The starting design was an 85-residue minibinder that laid its second and third helices against the sigma subunit of an AP complex from Bilateria.

Target: MQFMLLFSRQGKLRLQKWYVPLSDKEKKKITRELVQTVLARKPKMCSFLEWRDLKIVYKRYASLYFCCAIEDQDNELITLEIIHRYVELLDKYFGSVCELDIIFNFEKAYFILDEFLLGGEVQETSKKNVLKAIEQADLLQEKTENMYHSKSFIGYKKAY

Starting binder: MSKLSPKEVAKFNEQLDGAEDFLDKQGDNLADPKDKEGIKEAIAVAKAEVAEGAASASVSRKLIKSMLKKIRRTIKLAFRLKKAA

A model of the two together, with the target as the first chain:
């Protein structure tokens, strides 16, 4: 897997994870072109497309598109299962996951992804163990914020 | 799924406008302006889903109701955390 993007139906980028070394300019260019390409597709089209020299695997869940770029040797069906697993983790953690959960919990969404994947490969297969690691990180973050008198509740950040 | 009726659209938008008006009047009482910005962004997202639901049958009422619930809860928690400080 070279990268994963989460974006809205309106084309607003909500999360980006890159496993290849690219400049910020290149990442922005790729993101713009790929988001436009995916959003231009009809709703009934399949979850797979070819874009440049990459295979794109995407799926919509509620108001969000989950989009992964993989190489020719990578398996599209395994990649689609990775997307399903990540959505299940988010849903289990947030309850009825939607775009607002990513907006309100940007850092948590990244942390959940990093506990699940390392270098674009599945690191932890147990949803229970991933959620347990996330819960322990939540307790540490709360303790740190209380110690330093943190002013931000949401920690909202733009992904672009 | 069916398109949202004009009555449903008006009801959802009234609830979202109420949340936005509250935030406009009271949001400067939050310690971090990024919390106000984040909640306003979420309201805009929910309004966009209501508009899409009026234009096509592609948006569920369940999704919009869930968004409203999460917006209200997040506002409540943001102000509760400020009071606890």
């Amino acid at each position: 897997m070279q990268f994963m993007l989460l974006f809205s139906r309106q084309g607003k980028l909500r999360l980006q994870k890159w496993y290849v070394p690219l400049s910020d300019k290149e990442k922005k260019k790729i993101t713009r072109e790929l988001v436009q390409t995916v959003l231009a597709r009809k709703p009934k089209m399949c979850s797979f497309l070819e874009w440049r020299d990459l295979k794109i695997v995407y799926k919509r869940y509620a108001s969000l598109y989950f989009c992964c770029a993989i190489e020719d040797q990578d398996n599209e069906l395994i990649t689609l299962e990775i997307i399903h697993r990540y959505v299940e983790l988010l849903d289990k953690y947030f309850g009825s996951v939607c775009e607002l959960d990513i907006i309100f919990n940007f850092e948590k969404a990244y942390f959940i992804l990093d506990e699940f994947l390392l270098g674009g490969e599945v690191q932890e297969t147990s949803k229970k163990n991933v959620l347990k690691a996330i819960e322990q990180a939540d307790l540490l973050q709360e303790k740190t914020e209380n110690m330093y008198h943190s002013k931000s509740f949401i920690g909202y950040k733009k992904a672009y | 799924m069916s398109k949202l009726s004009p009555k449903e659209v008006a009801k959802f938008n009234e609830q979202l406008d109420g949340a936005e008006d509250f935030l406009d009047k009271q949001g400067d009482n939050l310690a971090d302006p990024k919390d106000k910005e984040g909640i306003k962004e979420a309201i805009a997202v929910a309004k966009a889903e209501v508009a899409e639901g009026a234009a096509s049958a592609s948006v569920s009422r369940k999704l919009i109701k869930s968004m409203l619930k999460k917006i209200r809860r997040t506002i409540k928690l943001a102000f509760r955390l400020k009071k606890a400080a």

All structures and binding outcomes here were computed, not measured. Binder A42, V45, M67 and I71 surrounded target L100, while binder E41, E49, E52 and K70 formed salt bridges nearby. Further contacts ran along target K151 to Y156.

## Candidate 1: E49->R + A78->I

For E49->R + A78->I, predicted binding was far weaker than the starting design's. In helix 2, E49 had paired with target R9 while lying near the like-charged E99. Arginine paired with E99 instead, giving up the R9 bridge. In helix 3, isoleucine rested on target F153 as alanine had. Contacts with target R14, I154 and Y156 were also lost, and neither replacement could be blamed alone.

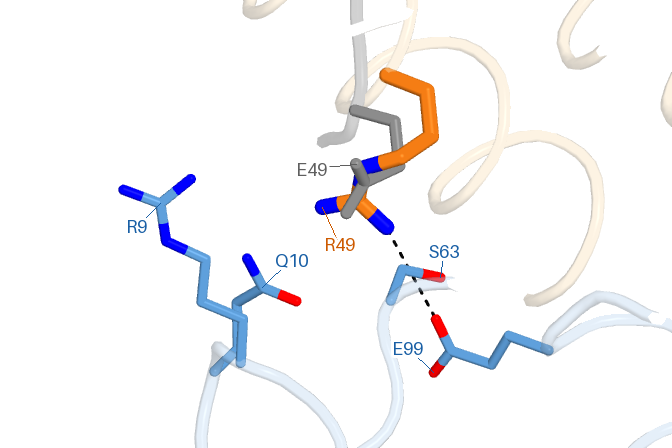
E49->R beside target R9 and E99, with the old side chain gray, the new one orange and target residues blue. Each close-up shows one of several predicted models, with close polar atoms joined by dashes; the description keeps to bonds found in a majority of the models.

## Candidate 2: L63->P + M67->D

When L63->P + M67->D was modeled, the complex was greatly destabilized. In helix 3, L63 had grazed target C98, and M67 had lain against C98 and L100. The variant could not be placed reliably. Proline disrupts helices and aspartate is costly to bury, so either might have been responsible.

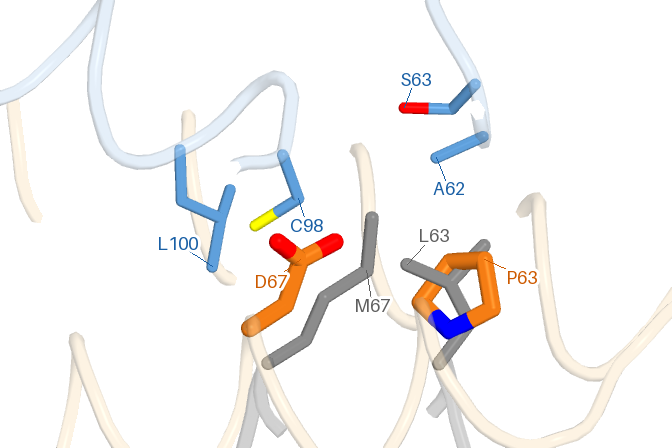
L63->P + M67->D near target C98 and L100, laid onto the earlier pose.

## Candidate 3: K70->E

With K70->E introduced, predicted binding declined sharply. This helix 3 lysine had hydrogen-bonded to the backbone of target G95 and S96 and formed a salt bridge with D101. Glutamate yielded no dependable pose, probably because it could not donate those hydrogen bonds and would repel D101.

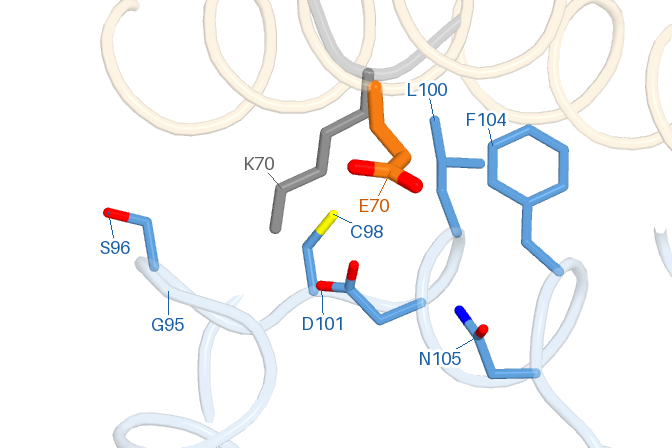
K70->E near target G95, S96 and D101, laid onto the earlier pose.

## Candidate 4: K34->V

What K34->V did to predicted binding was reduce it. Both side chains only brushed target Y156, but binder D35 lost a backbone hydrogen bond to target I154, and binder E37 left Y156. Valine, a poorer helix former, may have unsettled this end of helix 2.

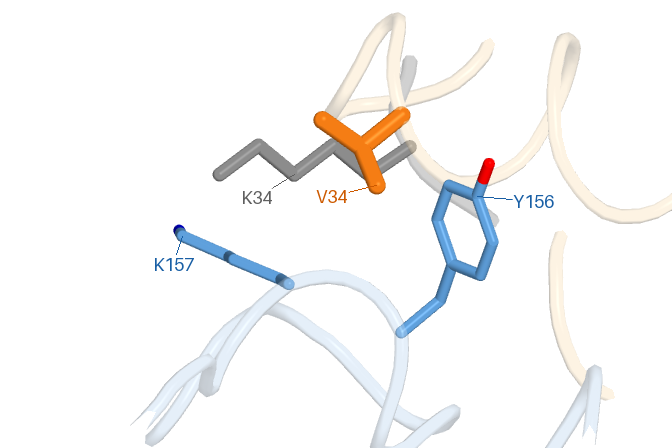
K34->V beside target Y156 and K157.

## Candidate 5: A48->G + V59->L

A48->G + V59->L appeared to impair modeled binding. A48 in helix 2 and V59 in the following loop had lightly touched target Q10 and R9, respectively. Neither new residue kept a consistent contact, and binder E41 stopped packing against target R14. Glycine may have loosened the helix, though the effects were not separated.

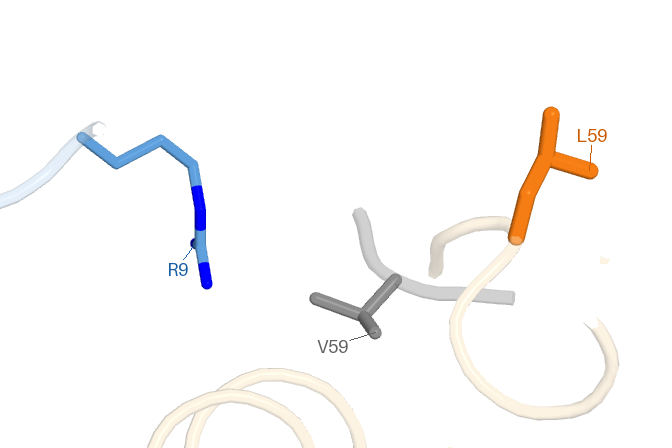
V59->L near target R9.

## Candidate 6: E52->I

The model suggested that E52->I left affinity higher than before, and this became the current lead. In helix 2, a salt bridge with target R9 gave way to packing against it. Arginine's aliphatic stem can support a hydrophobic neighbor, and a second acid may have added little while binder E49 already paired with R9.

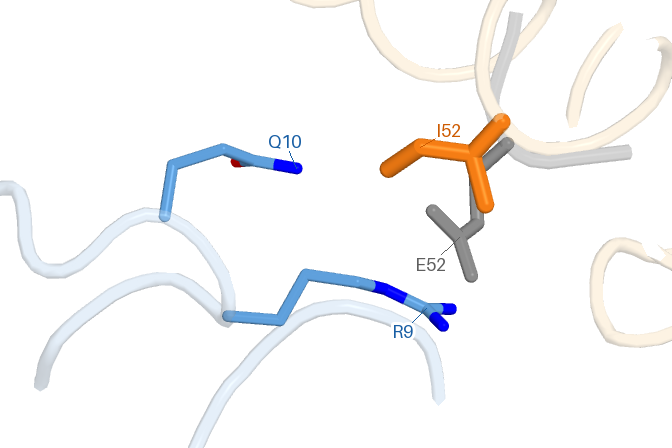
E52->I beside target R9 and Q10.

## Candidate 7: I52->A

For I52->A, expected binding was weaker than the current lead's, so isoleucine stayed. Alanine scarcely reached target R9, suggesting that removing the charge was not enough and the position also needed some bulk.

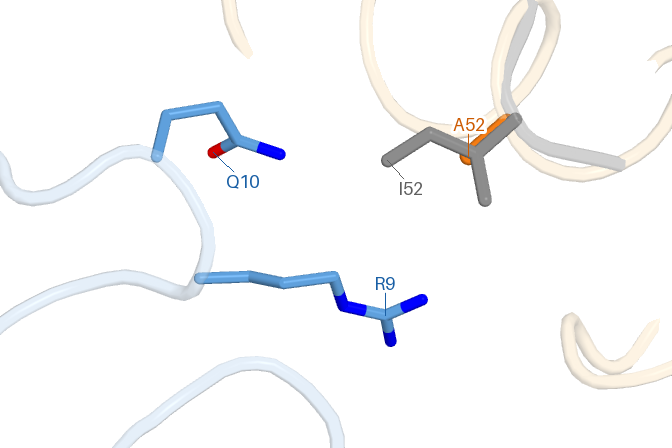
I52->A beside target R9 and Q10.

## Candidate 8: G38->L + S66->V

When G38->L + S66->V was modeled, the complex was stabilized, and both replacements were carried forward. In helix 2, glycine had only skimmed target I103, F104, I154 and Y156, whereas leucine settled against I103. In helix 3, valine turned a glancing contact with target S96 into packing. Either added surface could have helped. The binder also shifted, and its E41 lost packing against target R14.

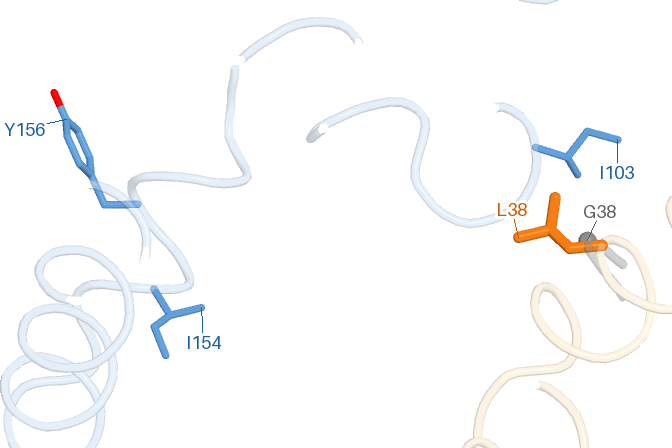
G38->L among target I103, I154 and Y156.

## Candidate 9: K69->R

With K69->R introduced, predicted binding held steady, and the replacement was not kept. This helix 3 lysine had no lasting target contact, and arginine merely grazed target S96 in a shifted pose. Keeping the same charge at the rim apparently mattered little.

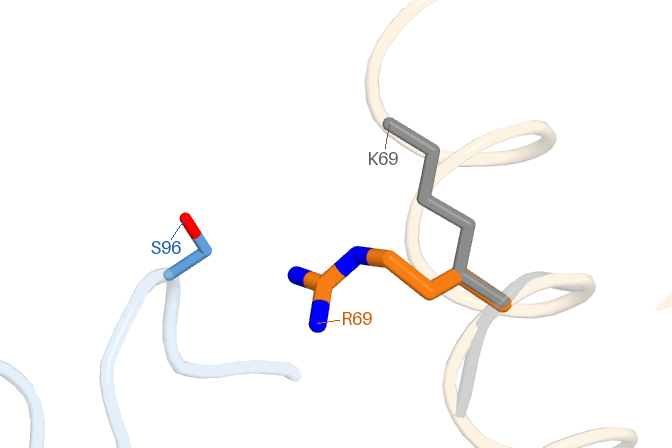
K69->R near target S96, with the old binder laid onto the new pose.

## Candidate 10: A42->V

What A42->V did to predicted binding was reduce it greatly. Alanine in helix 2 had nestled against target L100 and F104. Valine touched I103 too, but the binder moved, gaining contacts with target R9 and F153 while bringing its E49 near the like-charged target E99. Despite the extra contacts, the branched side chain was probably too large for this spot.

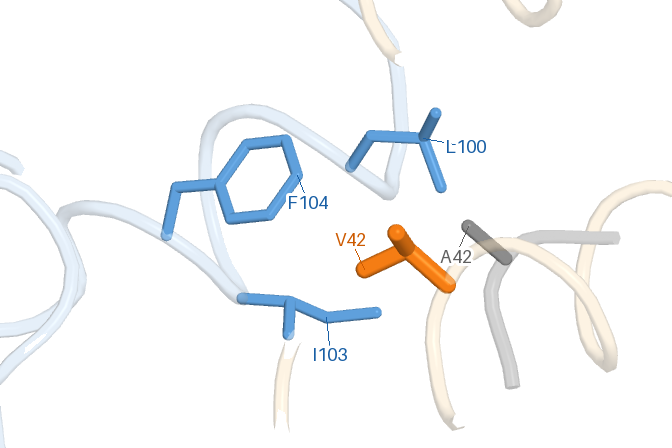
A42->V against target L100, I103 and F104.

## Candidate 11: M67->R

M67->R appeared to impair modeled binding severely. Methionine had covered target L100, and with arginine no convincing pose emerged. Together with the earlier aspartate variant, this suggested that the hydrophobic site tolerated neither charge.

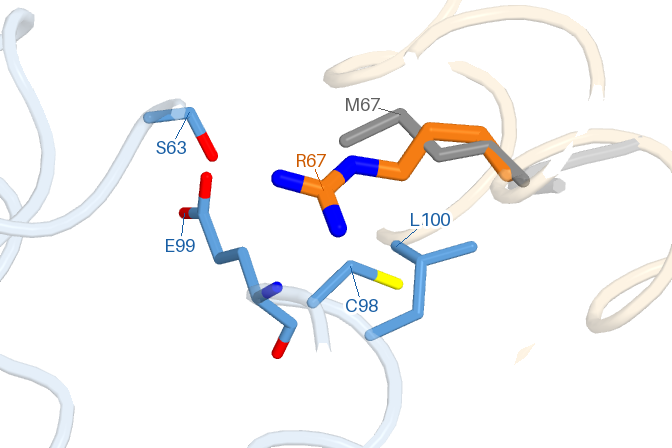
M67->R near target C98, E99 and L100, laid onto the earlier pose.

## Candidate 12: I52->Q

The model suggested that I52->Q left affinity about where it was, and isoleucine was retained. Glutamine also lay against target R9, while binder D35 picked up contact with target I154. Across the four residues seen at position 52, the preference seemed to be for an uncharged side chain large enough to reach R9, polar or not.

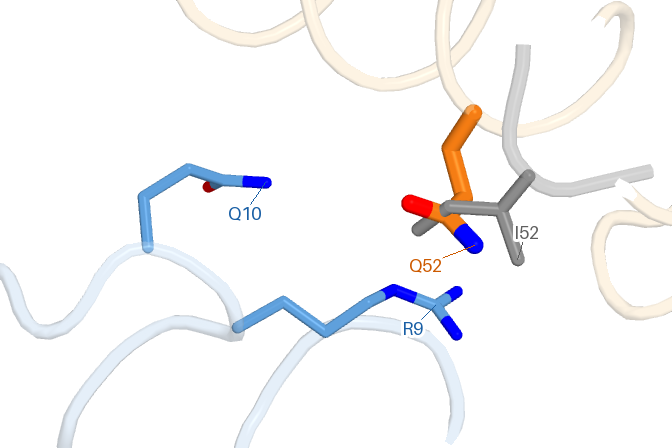
I52->Q beside target R9 and Q10.

## Candidate 13: V45->A + K62->F

For V45->A + K62->F, expected binding was far weaker than the current lead's. V45 in helix 2 had sat firmly against target E99 and L100, which alanine only skimmed. Phenylalanine in helix 3 brushed target S96, where lysine had made no stable contact. The binder shifted, gaining packing against target R14 and Q10 but placing its E49 near target E99. Lost central packing was a plausible cause, though it was not isolated.

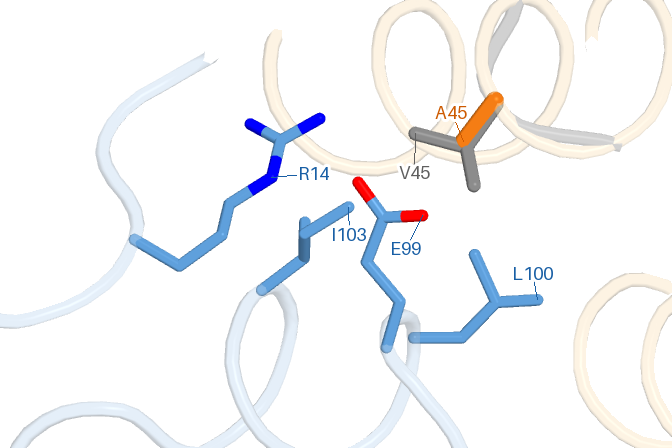
V45->A near target E99 and L100, with the old binder laid onto the new pose.

## Candidate 14: I39->V

When I39->V was modeled, the complex's stability was essentially unaffected, and the current lead stood. Both residues, in helix 2, made only slight contact with target F104, and valine also grazed F153. The pose shifted and added contacts with target S152, F153 and I154, which brought no evident benefit.

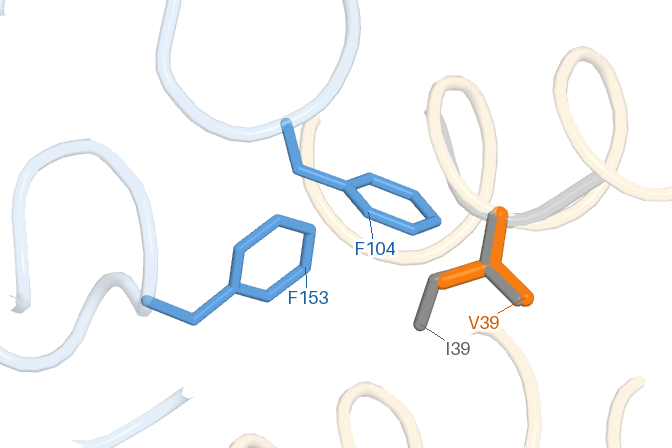
I39->V near target F104 and F153, with the old binder laid onto the new pose.

## Candidate 15: L38->T + T74->K

With L38->T + T74->K introduced, predicted binding improved, and both joined the current lead. Threonine at position 38 met target I103 and F104, where leucine had engaged just I103. In helix 3, lysine rested on F104 as threonine had, presumably through its aliphatic stem. A closer fit around F104 was possible, but neither replacement could be credited alone.

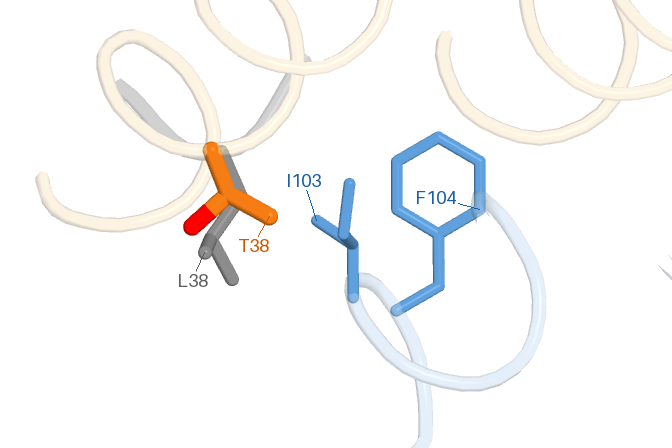
L38->T against target I103 and F104.

## Candidate 16: E41->Q

What E41->Q did to predicted binding was reduce it sharply, so glutamate stayed. In helix 2, it had formed a salt bridge with target R14 and a hydrogen bond with Y160. Glutamine lost both, retaining only faint contact with R14 and I103. Since the two side chains are similar in size, the charge was probably what mattered.

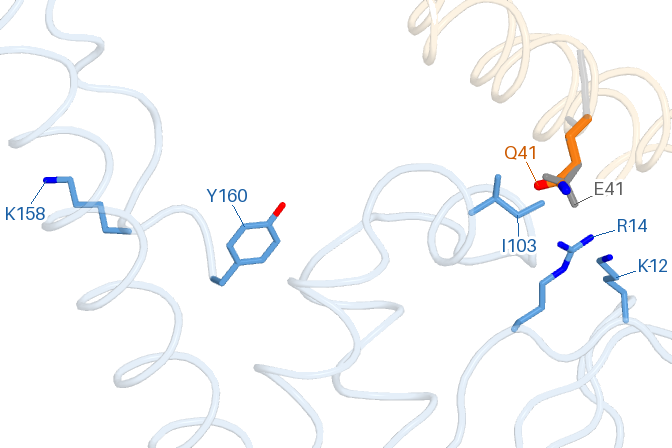
E41->Q near target R14, I103 and Y160.

## Candidate 17: K74->L

K74->L appeared to impair modeled binding severely and was not kept. Leucine lay against target F104 just as lysine had, so the contacts did not explain the drop. Greater hydrophobicity was evidently no advantage here.

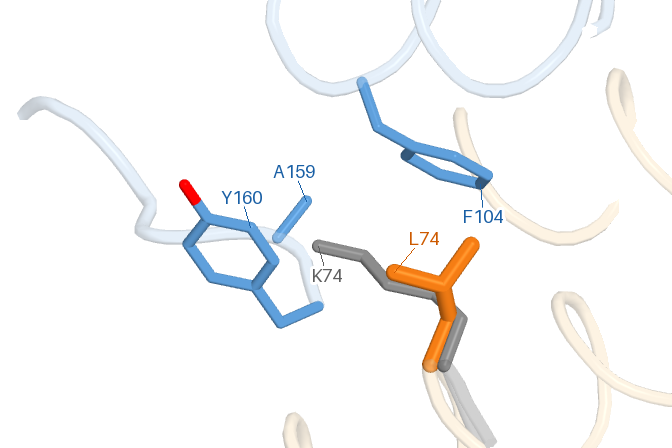
K74->L beside target F104, A159 and Y160.

## What the target wants from a binder

The best design was candidate 15, carrying G38->T + E52->I + S66->V + T74->K relative to the start. It was predicted to bind far better, with a confidently modeled interface.

Final binder: MSKLSPKEVAKFNEQLDGAEDFLDKQGDNLADPKDKETIKEAIAVAKAEVAIGAASASVSRKLIKVMLKKIRRKIKLAFRLKKAA

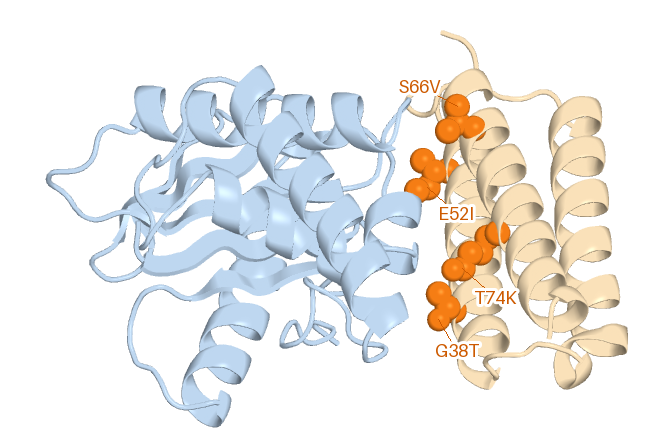
The final complex, with the target pale blue, the binder pale orange and side chains that differ from the start as orange spheres.

The predictions favored a snug hydrophobic center around target L100, formed by a small binder A42 and the larger V45, M67 and I71. Binder T38 and K74 covered target F104, and V66 rested on S96. Around this center, they favored complementary charges: binder E41 for target R14, E49 for R9, and K70 for D101 and the nearby backbone. At binder position 52, an uncharged side chain such as isoleucine or glutamine suited the flank of R9.

They disfavored extra bulk at binder position 42, charge at 67, alanine at 52, leucine at 74, and neutralizing E41 or reversing K70. Variants that reversed E49 or shrank V45 also fared poorly, though each carried a second replacement. Additional contacts alone did not reliably improve predicted binding.